Mutating an antibody Fv against a PIN-family toxin

The target was a putative bacterial toxin of the PIN family, annotated as part of a toxin-antitoxin system.

Target sequence: MLRIVIDTNIWIRALLGGKVTLPVLRAWQTGKFQVVVSQPLLDELDKVWQRPRLKNRINAEHAVILLEQLNWRGIMVEPTTIPPRCRDPKDHPD

Starting Fv: VH: EVQLQQSGAELVKPGASVKLSCKASGYTFTNYFIHWVKQRPGQGLEWIGLIYPRSGIEYYNEKFKTRATLTVDKSSSTAYMQLSSLTSEDSAVYYCARGHLDEDRSLFDVWGTGTTVTVSS VL: QIVLTQSPALMAASPGEKVTITCSVSSSGVDSYFHWYQQKSETSPKPWIYGASNLASGVPIRFSGSGSGTSYSLTISSLEAEDAATYYCQQTFSGPFTFGGGTKLEIK

Backbone model:
Amino acid sequence: MLRIVIDTNIWIRALLGGKVTLPVLRAWQTGKFQVVVSQPLLDELDKVWQRPRLKNRINAEHAVILLEQLNWRGIMVEPTTIPPRCRDPKDHPD
Amino acid sequence: EVQLQQSGAELVKPGASVKLSCKASGYTFTNYFIHWVKQRPGQGLEWIGLIYPRSGIEYYNEKFKTRATLTVDKSSSTAYMQLSSLTSEDSAVYYCARGHLDEDRSLFDVWGTGTTVTVSS
Amino acid sequence: QIVLTQSPALMAASPGEKVTITCSVSSSGVDSYFHWYQQKSETSPKPWIYGASNLASGVPIRFSGSGSGTSYSLTISSLEAEDAATYYCQQTFSGPFTFGGGTKLEIK
């Protein structure tokens, strides 16, 4: 099963309903891949979505559900063991 | 059938705390949000915050964040709100309400019976 | 936070009249995260219209909801005595969730 790290700004864009990020969220929700999380990442997401400019654009139930799903369905690791977000750079053409 | 039964009226002194209860029946308590709403006499409705009973995660209106505490007891299907440092401005009817995730619209589809809190010196 | 402004705050109308209550929203994008509640004296609010235009269970068909963007309305095509109540609009688009100030509808 593919394991990936998704940073805070991608989760925020999904909560805002962005076109690029919604398919990724739905693929995770349908079990296409596993998400790796850490407590610092979850704490950052919780803080960032509540910033004044963002919380006025985010549904609080959706944010709470996302945090709950990440806690229950995410693979918790220590920060020094988080796998890379992207594949090997050699897989990317110039 | 789906019901939110709230605790009885409270008469309290300024500076005290109060803990209100909201007992759910007729549905799976852990599957729906519980919201709390304040209504002062002759005034509109004000959202206090929410709690998700499955996880216990809560989120507050900033206006209430320092004085309100939302909790749940899953074994009794009961939600609680504690409000501290009470003033006369806190005299109101307090409702709990169930959040409805019908296609993520967050409708408050079931409301509790309301608890009247009176803060008097 | 998103501010909802209801108009009028108080109105009276005769049985059989058409009644329209409006709710102005301070920012666009609310759309289907917009709801109306009915509250009668000494009772809890009830869901009345959800998603701007869908009647809640048990609501008479003389009620309708419309609007988008920043302007929404609740209409009663022919007022009946039992419709006397206070009506509140609500947005659940973003936190904090907010309500309008209410419109008290009385029967002449």

The site ran from target residue D46 to E68, mostly helical, with I58 and N59 in a loop. Below, H: and L: mark the antibody's heavy and light chains, and residues without a prefix belong to the target. Numbering is sequential along each chain and follows no antibody scheme. All structures and binding effects described here were computed, and none was measured. Each variant was made from, and compared with, the best design up to that point, called the working design.

The first mutation was H:I57R, in CDR-H2. The isoleucine had no assignable contacts, because the starting Fv could not be placed reliably on the target. The prediction marked this mutation as strongly affinity-enhancing, and it entered the working design. The arginine formed a salt bridge with D46 and lay against V64. A long, positive side chain probably supplied an anchor that isoleucine could not.

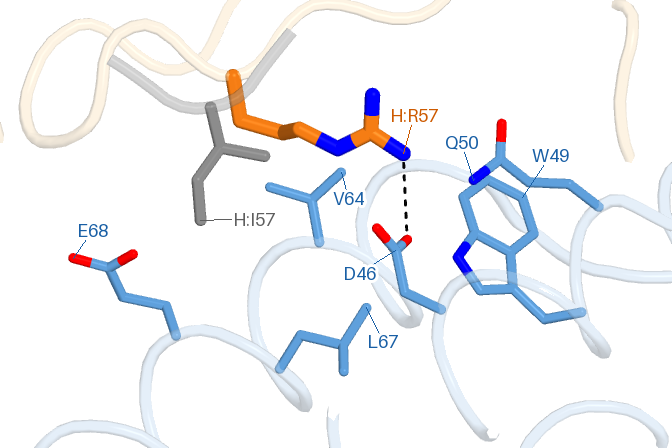
H:I57R near target D46, W49, Q50 and V64, with the old side chain gray, the new one orange and target residues blue. Throughout, dashed lines are the polar contacts of just the one model drawn; the discussion ignores those that don't recur across predictions.

L:S94G removed a CDR-L3 side chain that hydrogen-bonded to the backbone of N56 and touched R57 and I58. The change pushed predicted binding upward and was kept. Glycine only grazed the target, but L:F93 gained contact with R57, and L:G95 traded a backbone hydrogen bond with I58 for one with K55. The extra flexibility may have let the loop settle more comfortably.

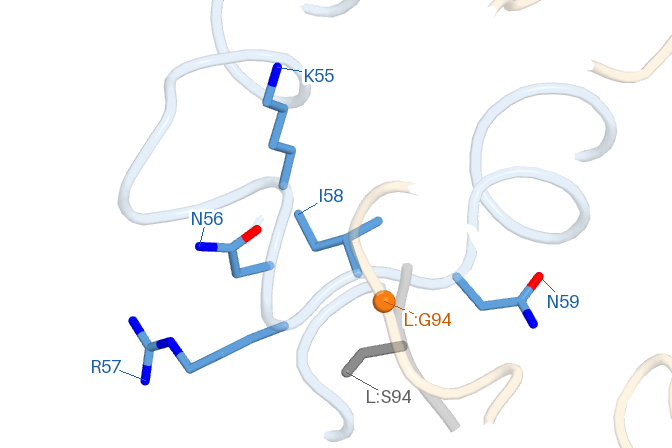
L:S94G beside target K55 through N59.

L:T92I replaced a CDR-L3 threonine whose backbone hydrogen-bonded to N59. The variant was predicted to bind far worse and was dropped. That backbone bond survived, but the one from H:S106 to N59 disappeared. A larger, nonpolar side chain may have disturbed the arrangement of both chains around the asparagine.

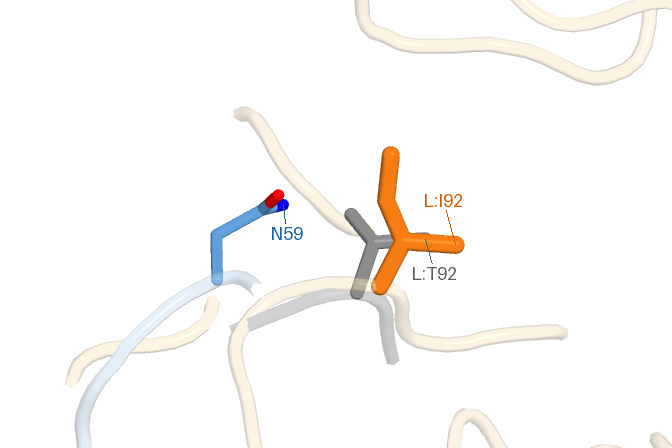
L:T92I beside target N59.

L:T92S revisited that threonine, together with L:F97E, which replaced a CDR-L3 ring resting against N59. Computationally, the pair compared very unfavorably with the working design and was discarded. No reliable binding mode remained. Exchanging a ring for a negative charge near E61 was a plausible cause, although the two mutations could not be separated.

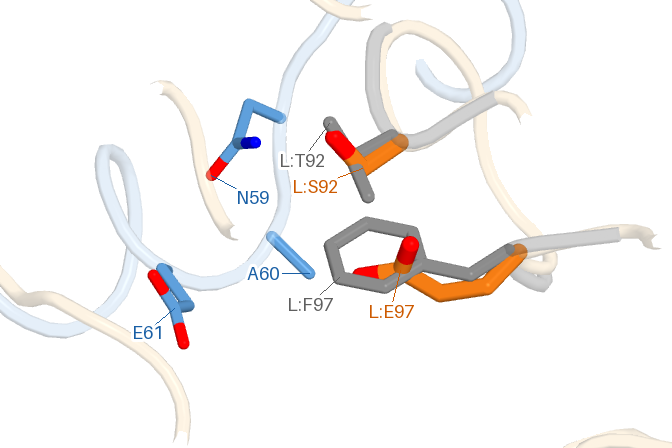
L:F97E and L:T92S laid onto the earlier design's pose, near target N59, A60 and E61.

H:Y52R and L:G95S came next. The CDR-H2 tyrosine had touched V64, I65 and E68, and the CDR-L3 glycine had bonded to K55 through its backbone. The combination was predicted to enhance affinity, and both mutations were carried forward. H:R52 retained the contacts with V64 and I65 and formed a salt bridge with E68. H:R54 also paired with E68, and H:L50 reached E61. L:S95 kept the bond with K55, added a backbone bond with I58, and used its hydroxyl to engage the backbones of I58 and A60. Either mutation, or both, could have produced the gain.

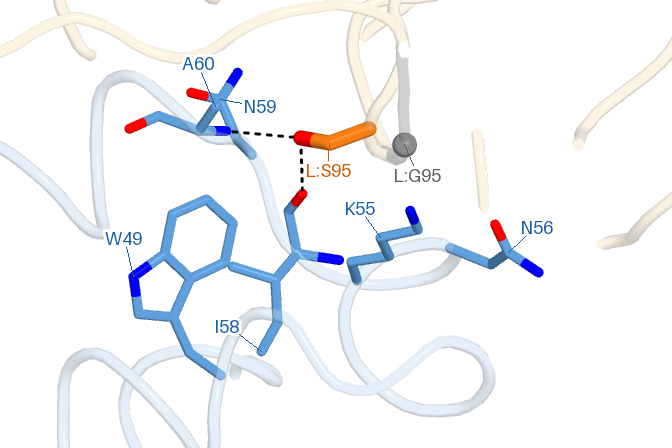
L:G95S among target W49, K55, I58, N59 and A60.

H:G99Y put a ring in CDR-H3 where glycine had only brushed E61. Modelled binding fell sharply, and the glycine stayed. The tyrosine hydrogen-bonded to N59 and touched E61, while H:S55 gained a bond to E68. However, H:S106 lost N59, H:R52 lost V64, and H:R54 lost its salt bridge. The added bulk apparently made new contacts by displacing established ones.

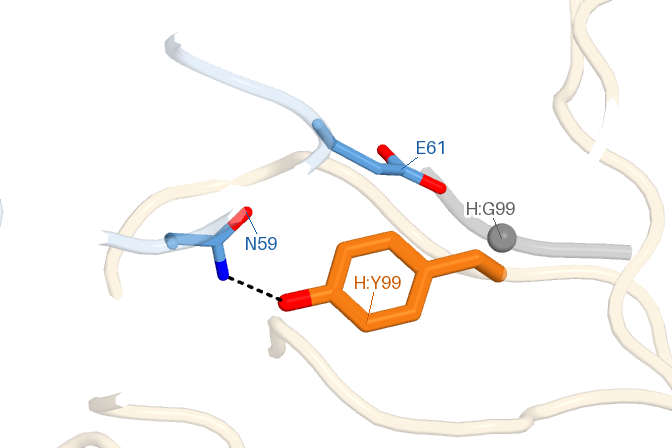
H:G99Y beside target N59 and E61.

H:R54H altered a CDR-H2 partner of E68, while L:Y33F removed the hydroxyl from a CDR-L1 ring touching H62. This variant was expected to bind about as well, so the working design stood. The histidine touched E68 without a salt bridge, and the phenylalanine still met H62. Neither the charge nor the hydroxyl seemed essential, perhaps in the first case because H:R52 also served E68.

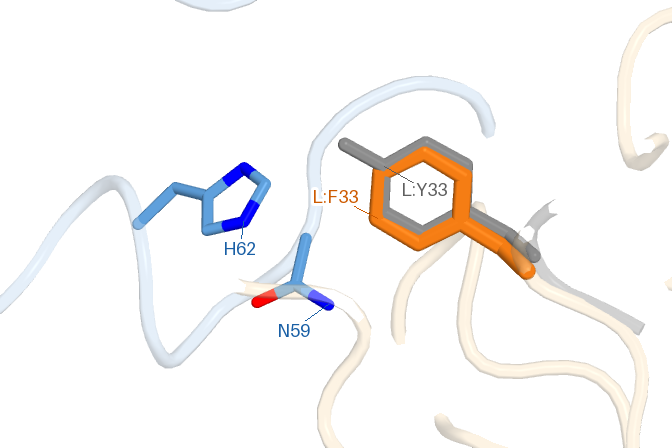
L:Y33F beside target N59 and H62.

H:F33G deleted a CDR-H1 ring that lay across E61, V64 and I65. In the calculation it fared far worse than the working design and was rejected. Glycine scarcely reached E61, and new contacts from H:R54 and H:S55 to E68 did not compensate. The ring had probably been covering the nonpolar patch formed by V64 and I65.

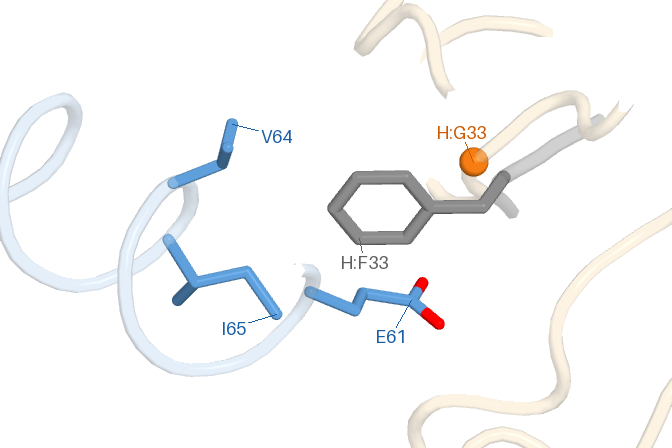
H:F33G opposite target E61, V64 and I65.

H:L101F enlarged a CDR-H3 residue touching I65, and L:S95A removed the hydroxyl bonded to the backbones of I58 and A60. Together they were predicted to reduce affinity, and neither was kept. The phenylalanine touched E61 as well as I65. The alanine retained the backbone bonds with K55 and I58 but lacked those of the hydroxyl. That loss offered a likely explanation, though the larger ring might also have contributed.

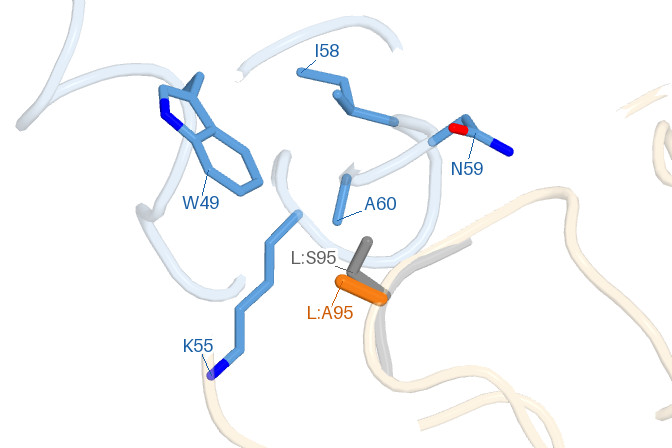
L:S95A among target K55, I58, N59 and A60.

L:F93I changed a CDR-L3 residue that touched R57 and shared a backbone bond with N59. Predicted binding hardly moved, and the phenylalanine was retained. Isoleucine touched G17 instead and made backbone bonds with I58 and N59, while the backbone of L:S28 engaged R57. This position appeared to need its main chain more than its ring.

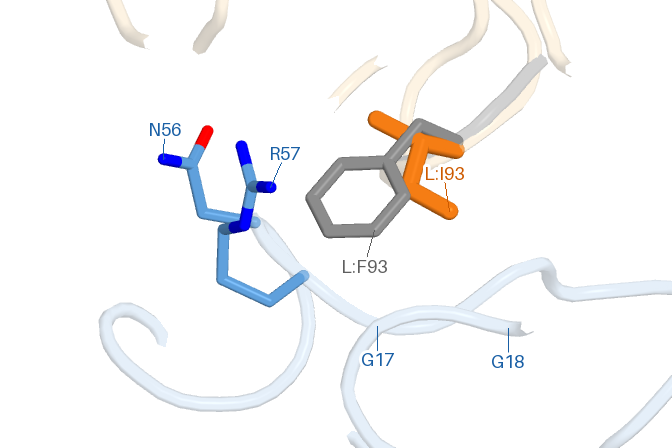
L:F93I near target G17, G18, N56 and R57.

L:F93E changed the same phenylalanine, alongside L:G94H at the glycine that skimmed K55 through I58. The variant was predicted to bind worse and was set aside. The histidine met N56 and R57, and L:Y33 hydrogen-bonded to H62. But the glutamate made only faint contact, and the backbone bonds from L:93 to N59 and from L:S95 to K55 were lost. Either mutation may have pulled the loop out of alignment.

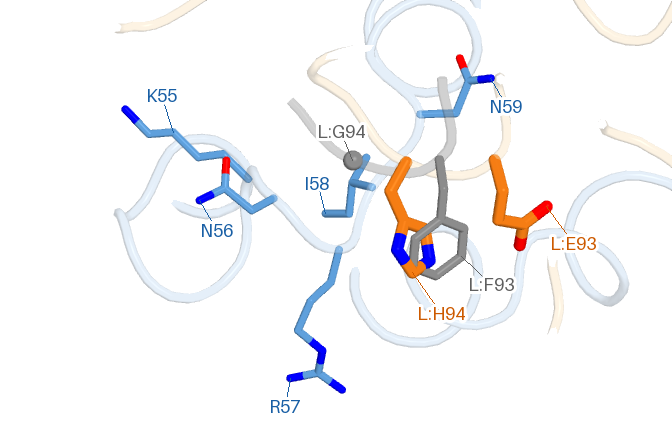
L:G94H and L:F93E beside target K55 through N59.

H:R57K exchanged the arginine that paired with D46 and touched V64. Computed binding was comparable to that of the working design, which kept its arginine. Lysine reproduced both interactions, suggesting that length and positive charge mattered more than the particular charged group.

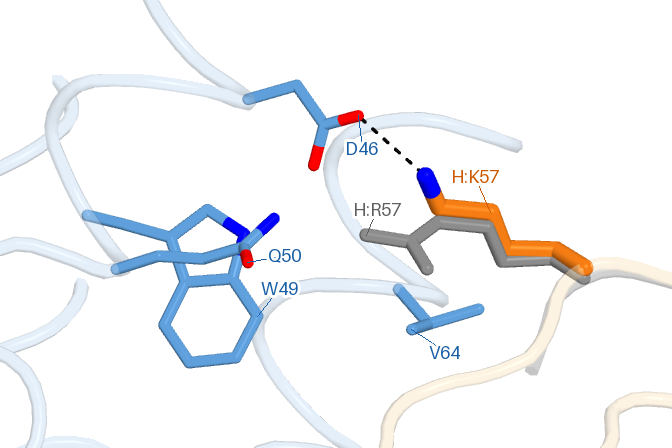
H:R57K near target D46 and V64.

L:F97Y added a hydroxyl to the ring resting against N59. It was classed as affinity-reducing in the prediction and was not adopted. The tyrosine kept the contact and gained a hydrogen bond to N59, but the distant salt bridge between H:R54 and E68 vanished. Since that bridge had seemed dispensable earlier, the contacts did not clearly explain the decline.

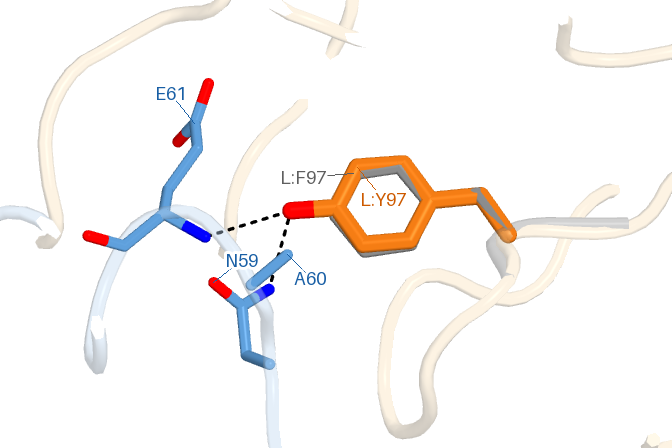
L:F97Y beside target N59, A60 and E61.

L:Y33L replaced the CDR-L1 ring touching H62 with an aliphatic side chain. Modelled binding was essentially unchanged, as was the working design. Leucine touched G18 instead, so either the new contact compensated or the old one contributed little.

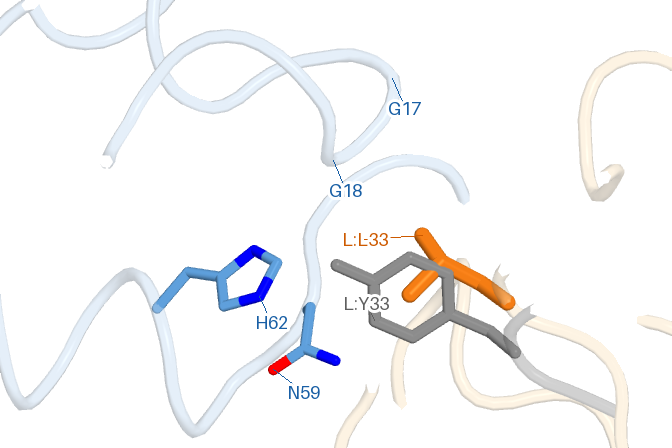
L:Y33L near target G17, G18 and H62.

L:Y33N put a small polar residue in place of the same ring at H62. This variant was expected to bind about as well, and tyrosine again stayed. Asparagine made no persistent contact with the target, which supported the view that the position contributed little.

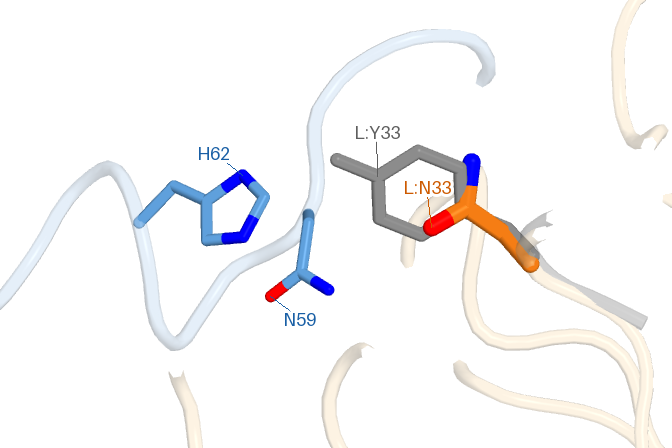
L:Y33N near target N59 and H62.

H:F33R introduced a positive charge in place of the ring spanning E61, V64 and I65. Computationally it bound far less favorably than the working design and was discarded. The Fv could no longer be placed with confidence. Although E61 offered an opposite charge, this result and the glycine variant both pointed to a need for broad nonpolar contact.

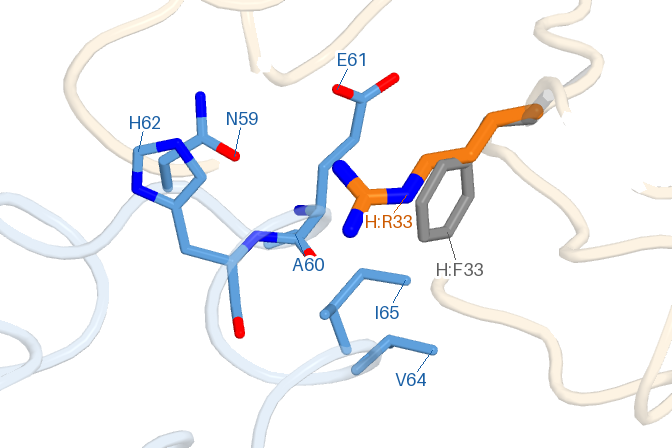
H:F33R laid onto the earlier design's pose, opposite target E61, V64 and I65.

H:Y59S shortened a CDR-H2 residue lying against W49, Q50 and A60, while H:S106R enlarged the CDR-H3 serine hydrogen-bonded to N59 and E61. The pair was predicted to reduce affinity greatly and was rejected. The Fv moved to a different pose, with H:S59 bonded to N71 and H:R106 against W72, close to the like charge of R73. Losing the ring, crowding the serine's position, or both may have undone the earlier fit.

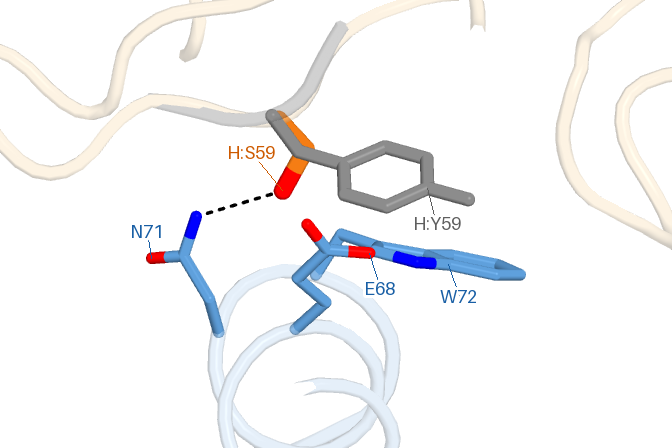
H:Y59S with the old binder laid onto the new pose, near target E68, N71 and W72.

L:S95L replaced the serine that bonded to the backbones of K55, I58 and A60. Predicted binding dropped steeply, and the serine stayed. No dependable pose was found. Because glycine and alanine had both allowed a defined complex, leucine was probably too large for this space.

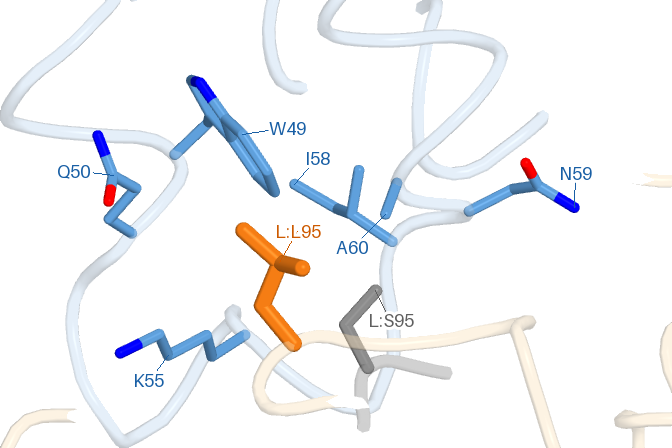
L:S95L near target W49, K55, I58 and A60.

The best design overall carried H:Y52R, H:I57R, L:S94G and L:G95S. It was predicted to bind far better than the starting Fv, with a confidently modelled interface.

Final Fv: VH: EVQLQQSGAELVKPGASVKLSCKASGYTFTNYFIHWVKQRPGQGLEWIGLIRPRSGREYYNEKFKTRATLTVDKSSSTAYMQLSSLTSEDSAVYYCARGHLDEDRSLFDVWGTGTTVTVSS VL: QIVLTQSPALMAASPGEKVTITCSVSSSGVDSYFHWYQQKSETSPKPWIYGASNLASGVPIRFSGSGSGTSYSLTISSLEAEDAATYYCQQTFGSPFTFGGGTKLEIK

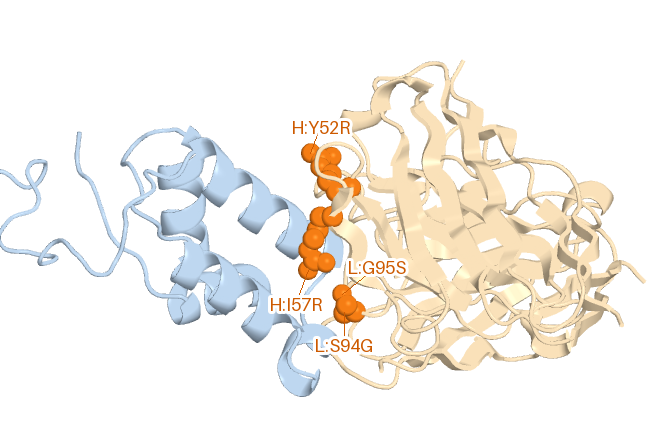
The final complex, with the target pale blue, the binder pale orange and side chains differing from the start as orange spheres.

For this target, the predictions favored long, positive side chains facing the acidic residues: arginine or lysine at H:57 for D46 and, less certainly, arginine at H:52 for E68. Between those charges, they favored a nonpolar ring at H:33 over V64 and I65. The modelled interface also included H:Y59 against W49, H:H35 and H:S106 bonded to E61, and framework H:E62 paired with K55, though none of these was tested alone. Along K55 through A60, the preference was for a CDR-L3 able to make backbone bonds, with glycine at L:94 and a small residue, probably best serine, at L:95. Threonine at L:92 and phenylalanine at L:97 suited the surroundings of N59. L:33 tolerated varied side chains, L:93 accepted isoleucine, and H:54 appeared not to need its charge. The predictions argued against removing or charging the H:33 ring, adding bulk at H:99, L:92 or L:95, and assuming that an extra hydrogen bond to N59 would improve binding.